# Fitting a minibinder to Gfh1

A leucine stood out on a loop of our target, the bacterial transcription inhibitor Gfh1, with side chains of an 82-residue minibinder gathered around it. The binder's second helix lay across the target's strands, while its first reached a loop bearing a proline and a lysine.

The target sequence: MAREVKLTKAGYERLMQQLERERERLQEATKILQELMESSDDYDDSGLEAAKQEKARIEARIDSLEDILSRAVILEEGSGEVIGLGSVVELEDPLSGERLSVQVVSPAEANVLDTPMKISDASPMGKALLGHRVGDVLSLDTPKGKREFRVVAIHG

The starting binder: SRRDEVYDAVIQGAAEMFKILQPELSDGQIRDYALIWAIDMFNDPKYASLFEYLIEEAYEKLGDAFDEAKYRKVLNEFLALQ

Predicted complex (target, then binder):
Amino acid sequence: MAREVKLTKAGYERLMQQLERERERLQEATKILQELMESSDDYDDSGLEAAKQEKARIEARIDSLEDILSRAVILEEGSGEVIGLGSVVELEDPLSGERLSVQVVSPAEANVLDTPMKISDASPMGKALLGHRVGDVLSLDTPKGKREFRVVAIHG
Amino acid sequence: SRRDEVYDAVIQGAAEMFKILQPELSDGQIRDYALIWAIDMFNDPKYASLFEYLIEEAYEKLGDAFDEAKYRKVLNEFLALQ
Repeated sequence: MAREVKLTKAGYERLMQQLERERERLQEATKILQELMESSDDYDDSGLEAAKQEKARIEARIDSLEDILSRAVILEEGSGEVIGLGSVVELEDPLSGERLSVQVVSPAEANVLDTPMKISDASPMGKALLGHRVGDVLSLDTPKGKREFRVVAIHG
Repeated sequence: SRRDEVYDAVIQGAAEMFKILQPELSDGQIRDYALIWAIDMFNDPKYASLFEYLIEEAYEKLGDAFDEAKYRKVLNEFLALQ
């Protein structure tokens, strides 16, 4: 058996939704390919080849998603006192006073386009967050010096 | 320095792509998310794959209207530092 893939509940659901979207794309790509293969002129090699490549890319993504999901183990979200896997963390930039939220997740679940942004617990930022509590200040190295964020809230 | 310039370019590039992909975010949110990504990339270069992910998603959204070469140039400049 391949190794287990640890996911939050939300991460599992998101990957399932992505799989369904890719399955819909596969149906569309298959229809397009069938129409091109049935046309009276099969000598348009660039269009037919592009359709074959698109279908193959979609199939590869489906295979990858199915493999990940078949190995998924859903982990309990964090308790809210200490940042852990699944924690939604509110940070404050001490220079601007602005706040942002991120969620610490497994590497397979990381997605920067979610709101709140999902960051990997294995990434430098994720590692810096783990184990901290409200009121703690994180410090990370950048080319321009250390950058600090204060933990304002934790939601499990 | 060259490293500082590339760091600034990564932040600016990520912010521009976040604006395309999540236009509902405030400018401050976009800036801080872009900063988090730059921090990850510069502390562990394997996270350059997240910058490339933004490129692919922005291209998927905008197609030829997205200046993909601009952002791949930034990515390549980062990779050349490694």

Every structure and outcome here was computed, with the predicted interface as the judge, and none was measured. Each candidate was compared with the working design, the best up to that point.

## Tyr53 to Asn

With Tyr53 to Asn, predicted binding held steady. In the binder's third helix, the tyrosine had rested against the target's Val112 and that loop leucine, Leu113. Asparagine made no lasting contact, but binder Leu54 now reached Val112, perhaps compensating. The starting design stayed.

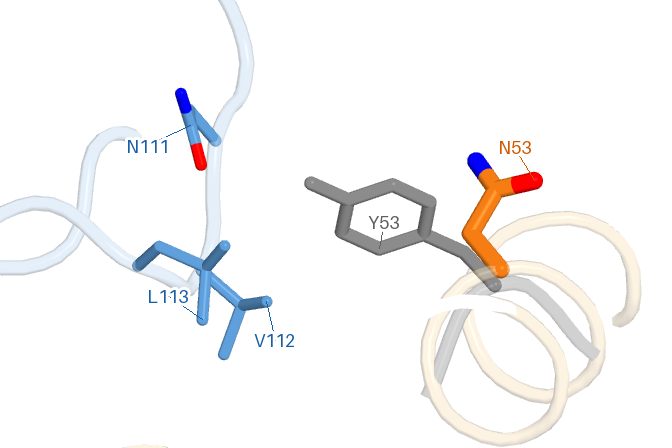
Tyr53 to Asn, with the old side chain gray, the new one orange, and target Asn111, Val112 and Leu113 blue. In every panel, a dashed line is a polar contact in that particular model; some don't hold up in repeat predictions, and the text doesn't count them.

## Tyr33 to Arg, Ile39 to Glu, Asn43 to Glu

Applied to the working design, Tyr33 to Arg, Ile39 to Glu and Asn43 to Glu strongly disfavored predicted binding. All sat in the second helix. Arg33 lost target Leu100 and moved its backbone hydrogen bond from target Ser101 to Val112. Glu39 lost target Leu140, and Glu43 lost a hydrogen bond to the backbone of target Asp141. Charges probably suited this largely nonpolar surface poorly, though no edit could be blamed alone.

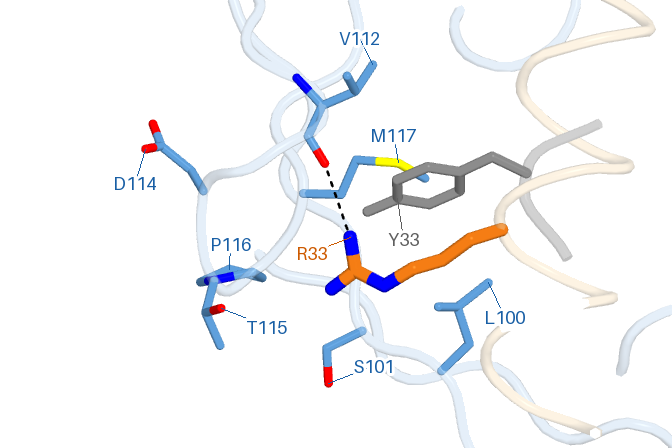
Tyr33 to Arg near target Leu100, Ser101, Val112 and Met117.

## Asp32 to Met

Put simply, Asp32 to Met made the modelled binder stick far more tightly. The aspartate, in the second helix, had touched target Leu100 while sitting close to the target's negative Asp93 and Glu98. Methionine nestled against those residues and against target Leu91, Arg99 and Phe149. It probably both removed repulsion and filled a nonpolar hollow. This became the working design.

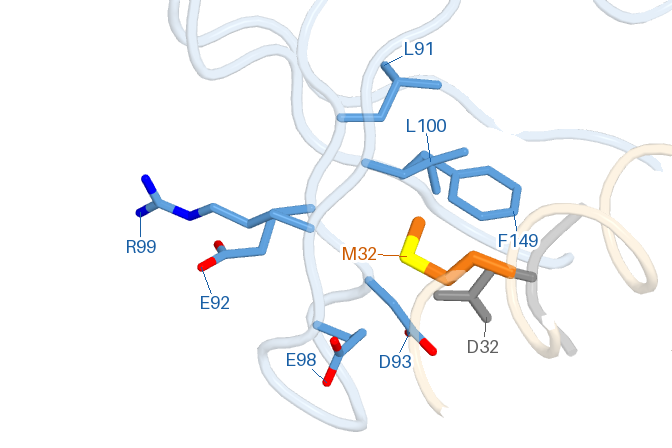
Asp32 to Met among target Leu91, Asp93, Glu98, Leu100 and Phe149.

## Arg3 to Leu

Predicted binding after Arg3 to Leu remained comparable. At the start of the first helix, either side chain leaned on target Pro143, suggesting that the charge mattered little. Arg3 stayed.

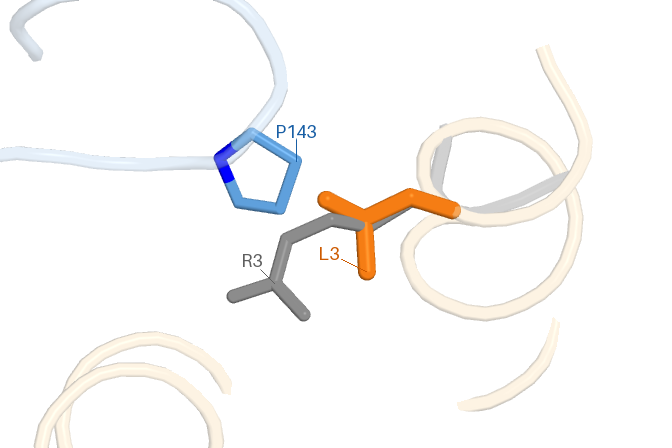
Arg3 to Leu beside target Pro143.

## Asp4 to Tyr, Asp40 to Tyr, Tyr53 to Trp

Next came Asp4 to Tyr, Asp40 to Tyr and Tyr53 to Trp. The computed verdict was a large loss. Previously, Asp4 had touched target Lys144, Asp40 had hydrogen-bonded to target Ser123 and the Met125 backbone, and Tyr53 had covered target Val112 and Leu113. Larger rings may have crowded the interface, but this candidate could not be placed reliably, so its contacts offered no explanation.

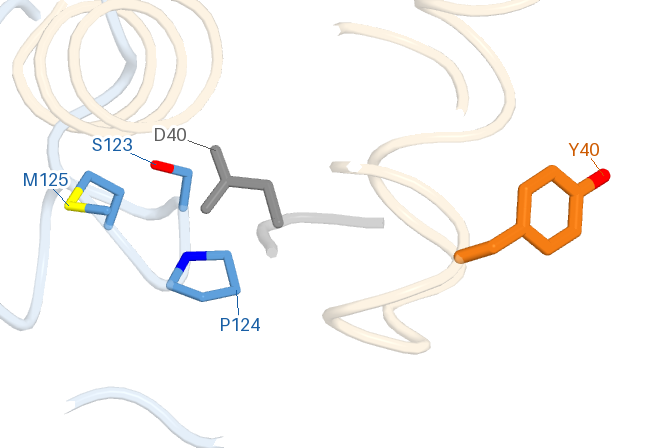
Asp40 to Tyr, overlaid on the earlier pose, near target Ser123, Pro124 and Met125.

## Tyr33 to Arg, Ile36 to Asp, Ile39 to Arg

With Tyr33 to Arg, Ile36 to Asp and Ile39 to Arg, predicted binding weakened sharply. This face of the second helix had covered the target's Leu100, Met117, Met125, Leu140 and Phe149. No trustworthy arrangement emerged for the new complex. A plausible reason was the cost of stripping water from charged groups to set them against such greasy partners.

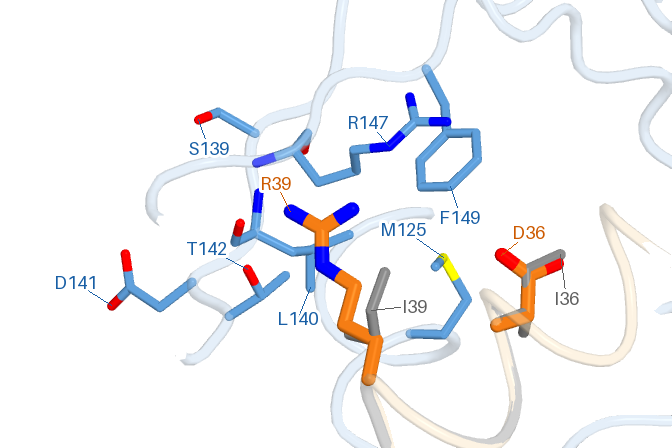
Ile39 to Arg and Ile36 to Asp, overlaid on the earlier pose, near target Met125, Leu140, Arg147 and Phe149.

## Asp4 to Glu

Applied to the working design, Asp4 to Glu was predicted to be neutral. The longer acid kept target Lys144 and also reached Pro143, but the added contact brought no evident benefit, and the candidate was set aside.

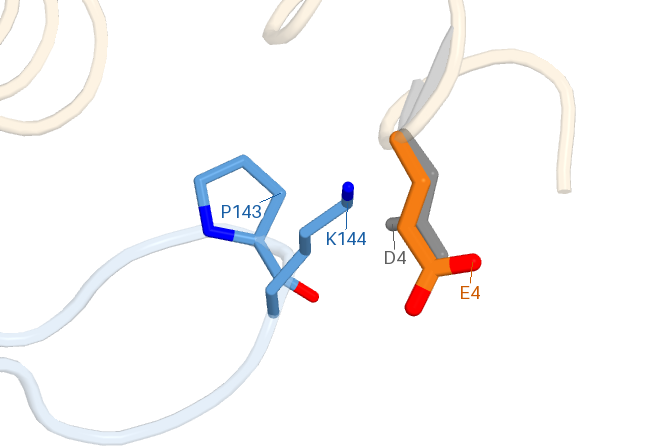
Asp4 to Glu beside target Pro143 and Lys144.

## Asp8 to Gly

Asp8 to Gly left the modelled binder sticking much as before. Glycine gave up the first helix's salt bridge to target Lys144. Exposed salt bridges often contribute little because water competes for both partners, which may have applied here. Asp8 stayed.

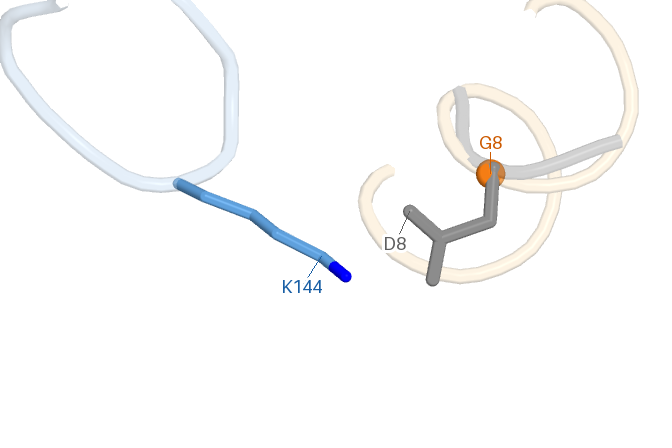
Asp8 to Gly beside target Lys144.

## Ser26 to Gln

Expected binding after Ser26 to Gln remained comparable. In the loop before the binder's second helix, serine had only grazed target Glu98, and glutamine found no steady partner. The working design was unchanged.

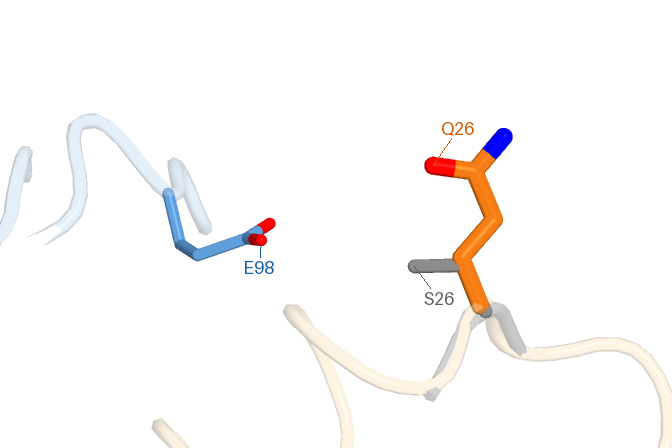
Ser26 to Gln near target Glu98.

## Gln29 to Thr, Leu35 to Glu, Glu57 to Ala

For Gln29 to Thr, Leu35 to Glu and Glu57 to Ala, the computed verdict was neutral. Glu35 traded leucine's packing against target Arg147 and Phe149 for a salt bridge to Arg147. Meanwhile, Thr29 lost target Leu100, Ala57 only brushed target Leu113, and binder Met32 lost some packing. Gains and losses may have cancelled, and the candidate was not kept.

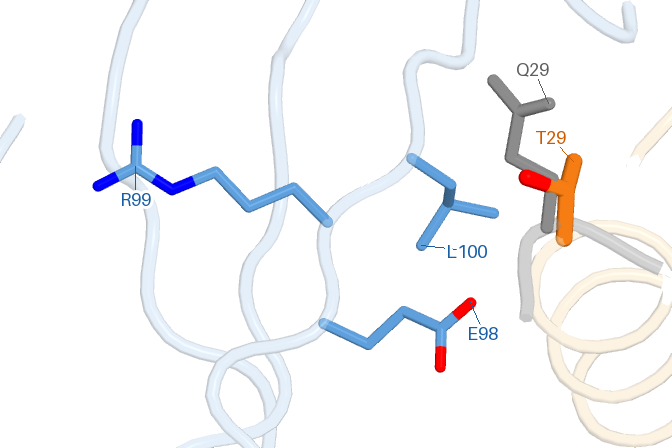
Gln29 to Thr near target Glu98, Arg99 and Leu100.

## Asp4 to Glu, Tyr33 to Lys, Leu35 to Glu

With Asp4 to Glu, Tyr33 to Lys and Leu35 to Glu, predicted binding improved. Lys33 preserved the tyrosine's packing against target Leu100 and Met117, while its hydrogen bonding shifted from the target backbone at Ser101 and Met117 to Val112. Lysine can serve both purposes, having a nonpolar stem and a polar tip. Glu35 paired with target Arg147, despite the target's negative Asp93 nearby, and Glu4 again reached target Pro143.

Glu4 had been neutral alone and Glu35 had appeared in a neutral combination, but Lys33 was never isolated, so the credit belonged to the set. All three entered the working design.

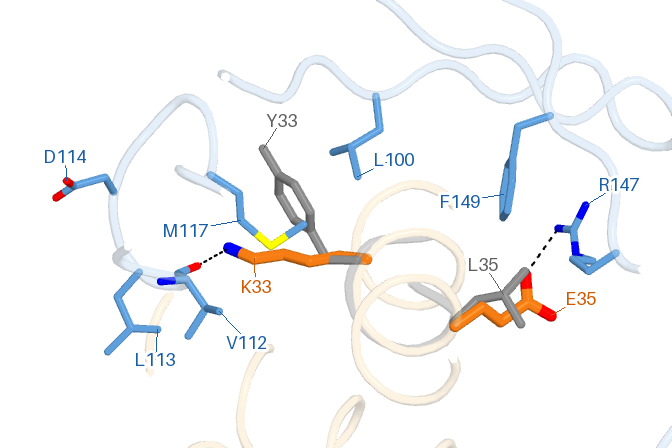
Tyr33 to Lys and Leu35 to Glu near target Leu100, Val112, Met117 and Arg147.

## Glu4 to Met, Leu21 to Met, Glu35 to Ile

Applied to the working design, Glu4 to Met, Leu21 to Met and Glu35 to Ile were neutral in the prediction. Met4 still met target Pro143 and Lys144, and Met21 still met target Leu113. Ile35 replaced the salt bridge to target Arg147 with simple packing, suggesting that the charge pair was dispensable. None was carried forward.

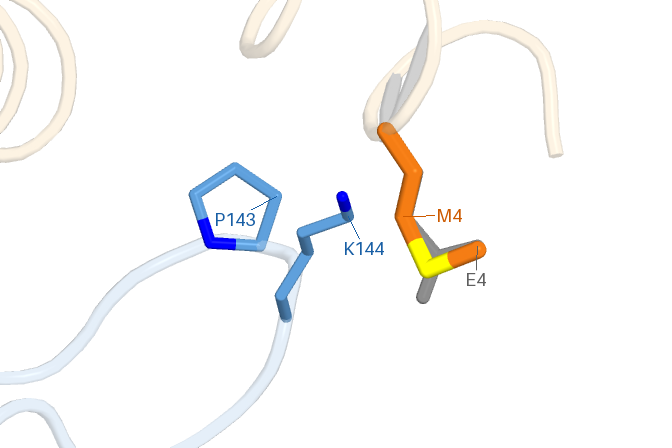
Glu4 to Met beside target Pro143 and Lys144.

## Ile36 to Lys

Put simply, Ile36 to Lys made the modelled binder stick less tightly. Midway along the second helix, isoleucine had sat against target Met117, Met125 and Phe149. Lysine kept the methionines and exchanged Phe149 for target Ile119, while binder Asp40 lost its hydrogen bond to target Ser123. The likely cost was a charge lodged among nonpolar groups. Unlike binder Lys33, this lysine found no hydrogen bond.

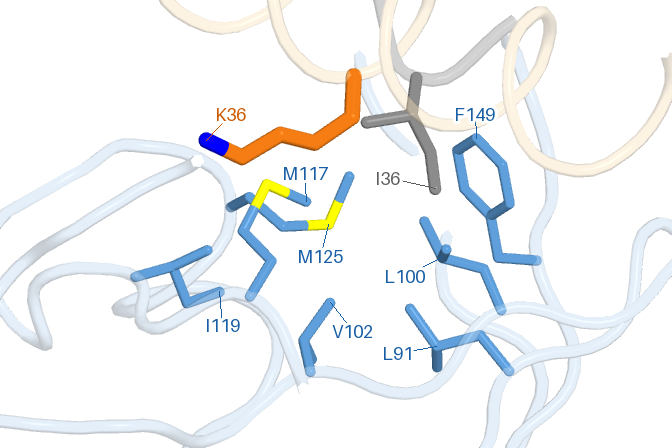
Ile36 to Lys among target Met117, Ile119, Met125 and Phe149.

## Met32 to Val, Asp40 to Tyr, Tyr53 to Arg

Predicted binding after Met32 to Val, Asp40 to Tyr and Tyr53 to Arg deteriorated greatly. The short Val32 retained only target Leu100 and Phe149 from methionine's broad footprint. Tyr40 lost the hydrogen bond to the backbone of target Met125, and Arg53 left target Val112 and Leu113 for a hydrogen bond to Asn111. Lost packing probably contributed, but the three effects could not be separated.

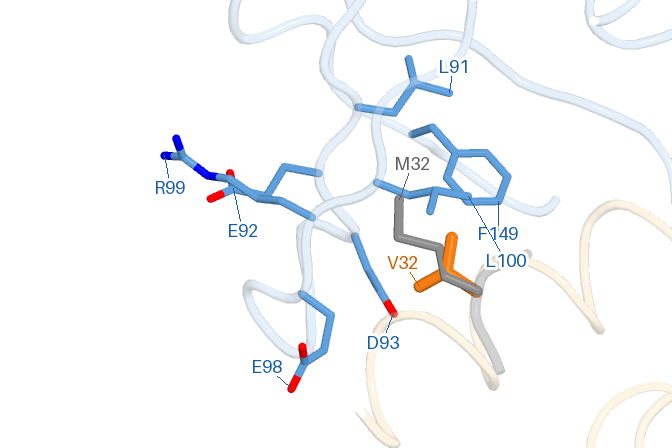
Met32 to Val among target Leu91, Asp93, Glu98, Leu100 and Phe149.

## Arg3 to Lys

Then came Arg3 to Lys, and the computed verdict was neutral. Lysine rested on target Pro143 as arginine and leucine had, consistent with an undemanding position. Arg3 again stayed.

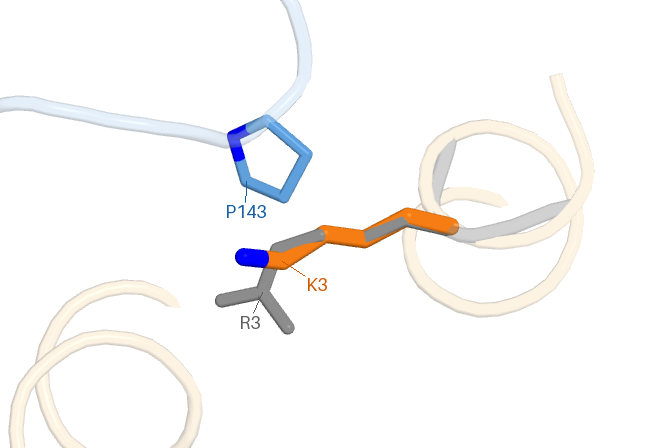
Arg3 to Lys beside target Pro143, with the old binder overlaid on the new pose.

## Trp37 to Val

With Trp37 to Val, predicted binding improved. The second-helix tryptophan had pressed against target Val112, whereas valine only skimmed Val112 and Met117. Elsewhere, binder Ile36 reached target Ile119, binder Leu50 reached target Val112, and binder Tyr53 hydrogen-bonded to target Asn111. Some contacts went, including those of Ile36 with target Phe149 and Asp40 with target Ser123. Removing the bulky ring may have let its neighbors settle better overall. Val37 joined the working design.

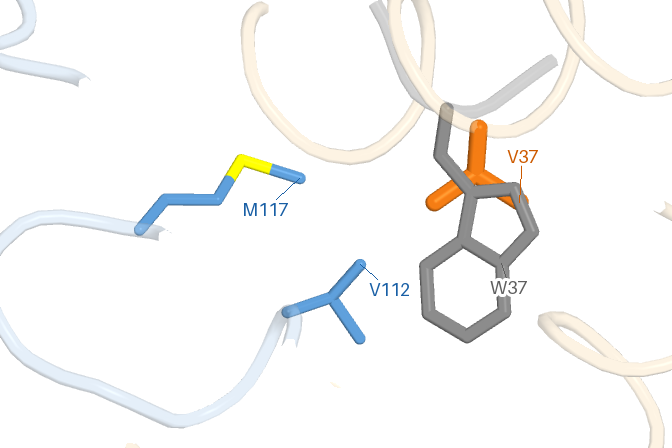
Trp37 to Val near target Val112 and Met117.

## Lys33 to Ile, Ile39 to Gln, Asp40 to Leu

Applied to the working design, Lys33 to Ile, Ile39 to Gln and Asp40 to Leu disfavored predicted binding. Ile33 and Leu40 still made nonpolar contacts, but could not hydrogen-bond to the target backbone at Val112 and Met125, respectively. Gln39 lost target Phe149. Together, the edits seemed to put polar and nonpolar groups in unsuitable places.

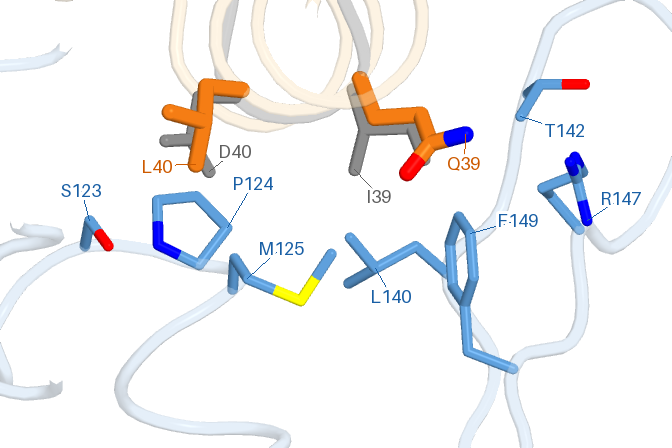
Ile39 to Gln and Asp40 to Leu near target Pro124, Met125, Leu140 and Phe149.

## Tyr7 to Met, Gln22 to Phe, Glu35 to Gln

Tyr7 to Met, Gln22 to Phe and Glu35 to Gln left the modelled binder sticking about as tightly. Met7 covered target Thr142, Pro143 and Lys144 as tyrosine had. Phe22 still touched target Leu113 but lost the hydrogen bond to its backbone, and Gln35 held target Arg147 by a hydrogen bond in place of a salt bridge. Keeping the same partners may have sufficed. The working design stood.

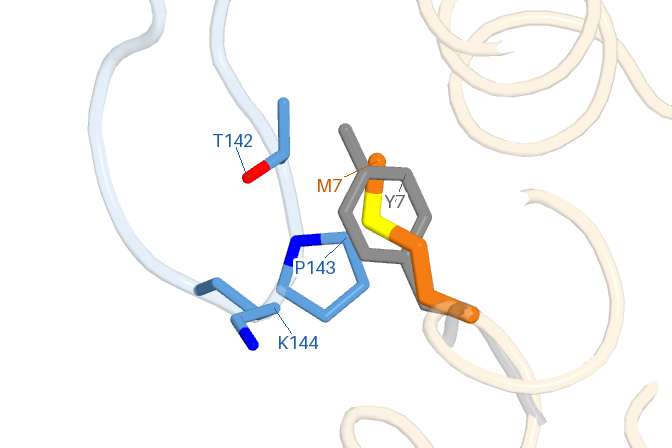
Tyr7 to Met beside target Thr142, Pro143 and Lys144.

## Tyr7 to Val, Ser26 to Asn, Glu57 to His

Predicted binding after Tyr7 to Val, Ser26 to Asn and Glu57 to His remained comparable. The smaller Val7 lost target Thr142, Asn26 gained a hydrogen bond to target Glu98, and His57 kept target Leu113. These exchanges apparently balanced or mattered little, and none was kept.

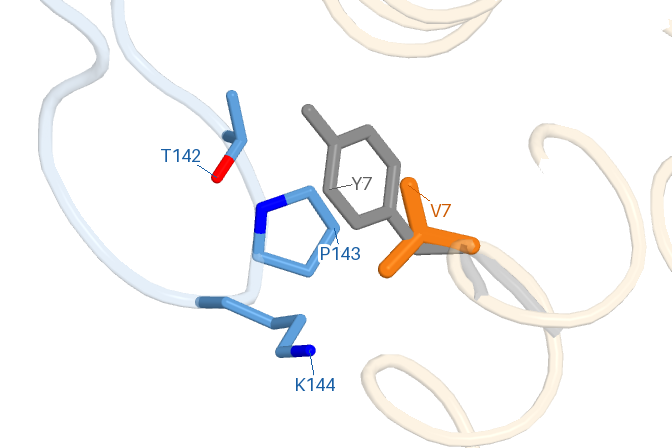
Tyr7 to Val beside target Thr142, Pro143 and Lys144.

## What the predictions favored

The best design carried Asp4 to Glu, Asp32 to Met, Tyr33 to Lys, Leu35 to Glu and Trp37 to Val. It ranked far above the start, with a confidently predicted interface.

Its sequence: SRREEVYDAVIQGAAEMFKILQPELSDGQIRMKAEIVAIDMFNDPKYASLFEYLIEEAYEKLGDAFDEAKYRKVLNEFLALQ

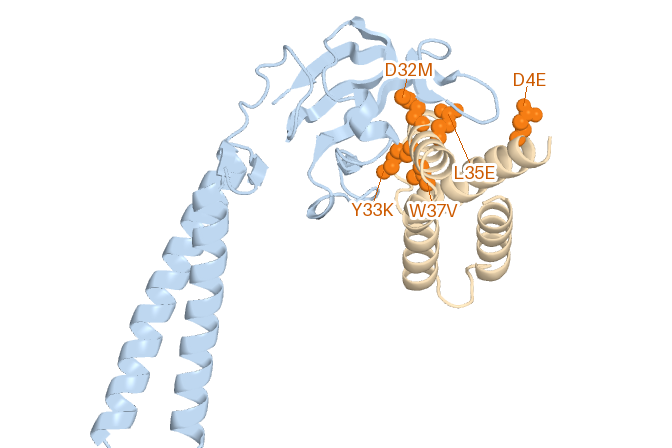
The final complex, with the target pale blue, the binder pale orange, and side chains that differ from the start as orange spheres.

So what did Gfh1 want? The predictions favored an interface carried by the binder's second helix, while the first-helix and loop positions tested were largely forgiving. The clearest preference was a long, uncharged methionine at binder position 32, where an acid faced the target's Asp93 and Glu98. Single edits also favored nonpolar isoleucine over lysine at 36, against the target's methionines, and compact valine over tryptophan at 37.

Combined edits pointed less certainly to lysine at 33, a nonpolar side chain at 39, and small polar residues at 40 and 43 that hydrogen-bonded to the target backbone. Position 35 accepted several kinds of partner for target Arg147. What the predictions discouraged was an acid at 32, charge at 36 and probably 39, and bulk at 37 and probably 40.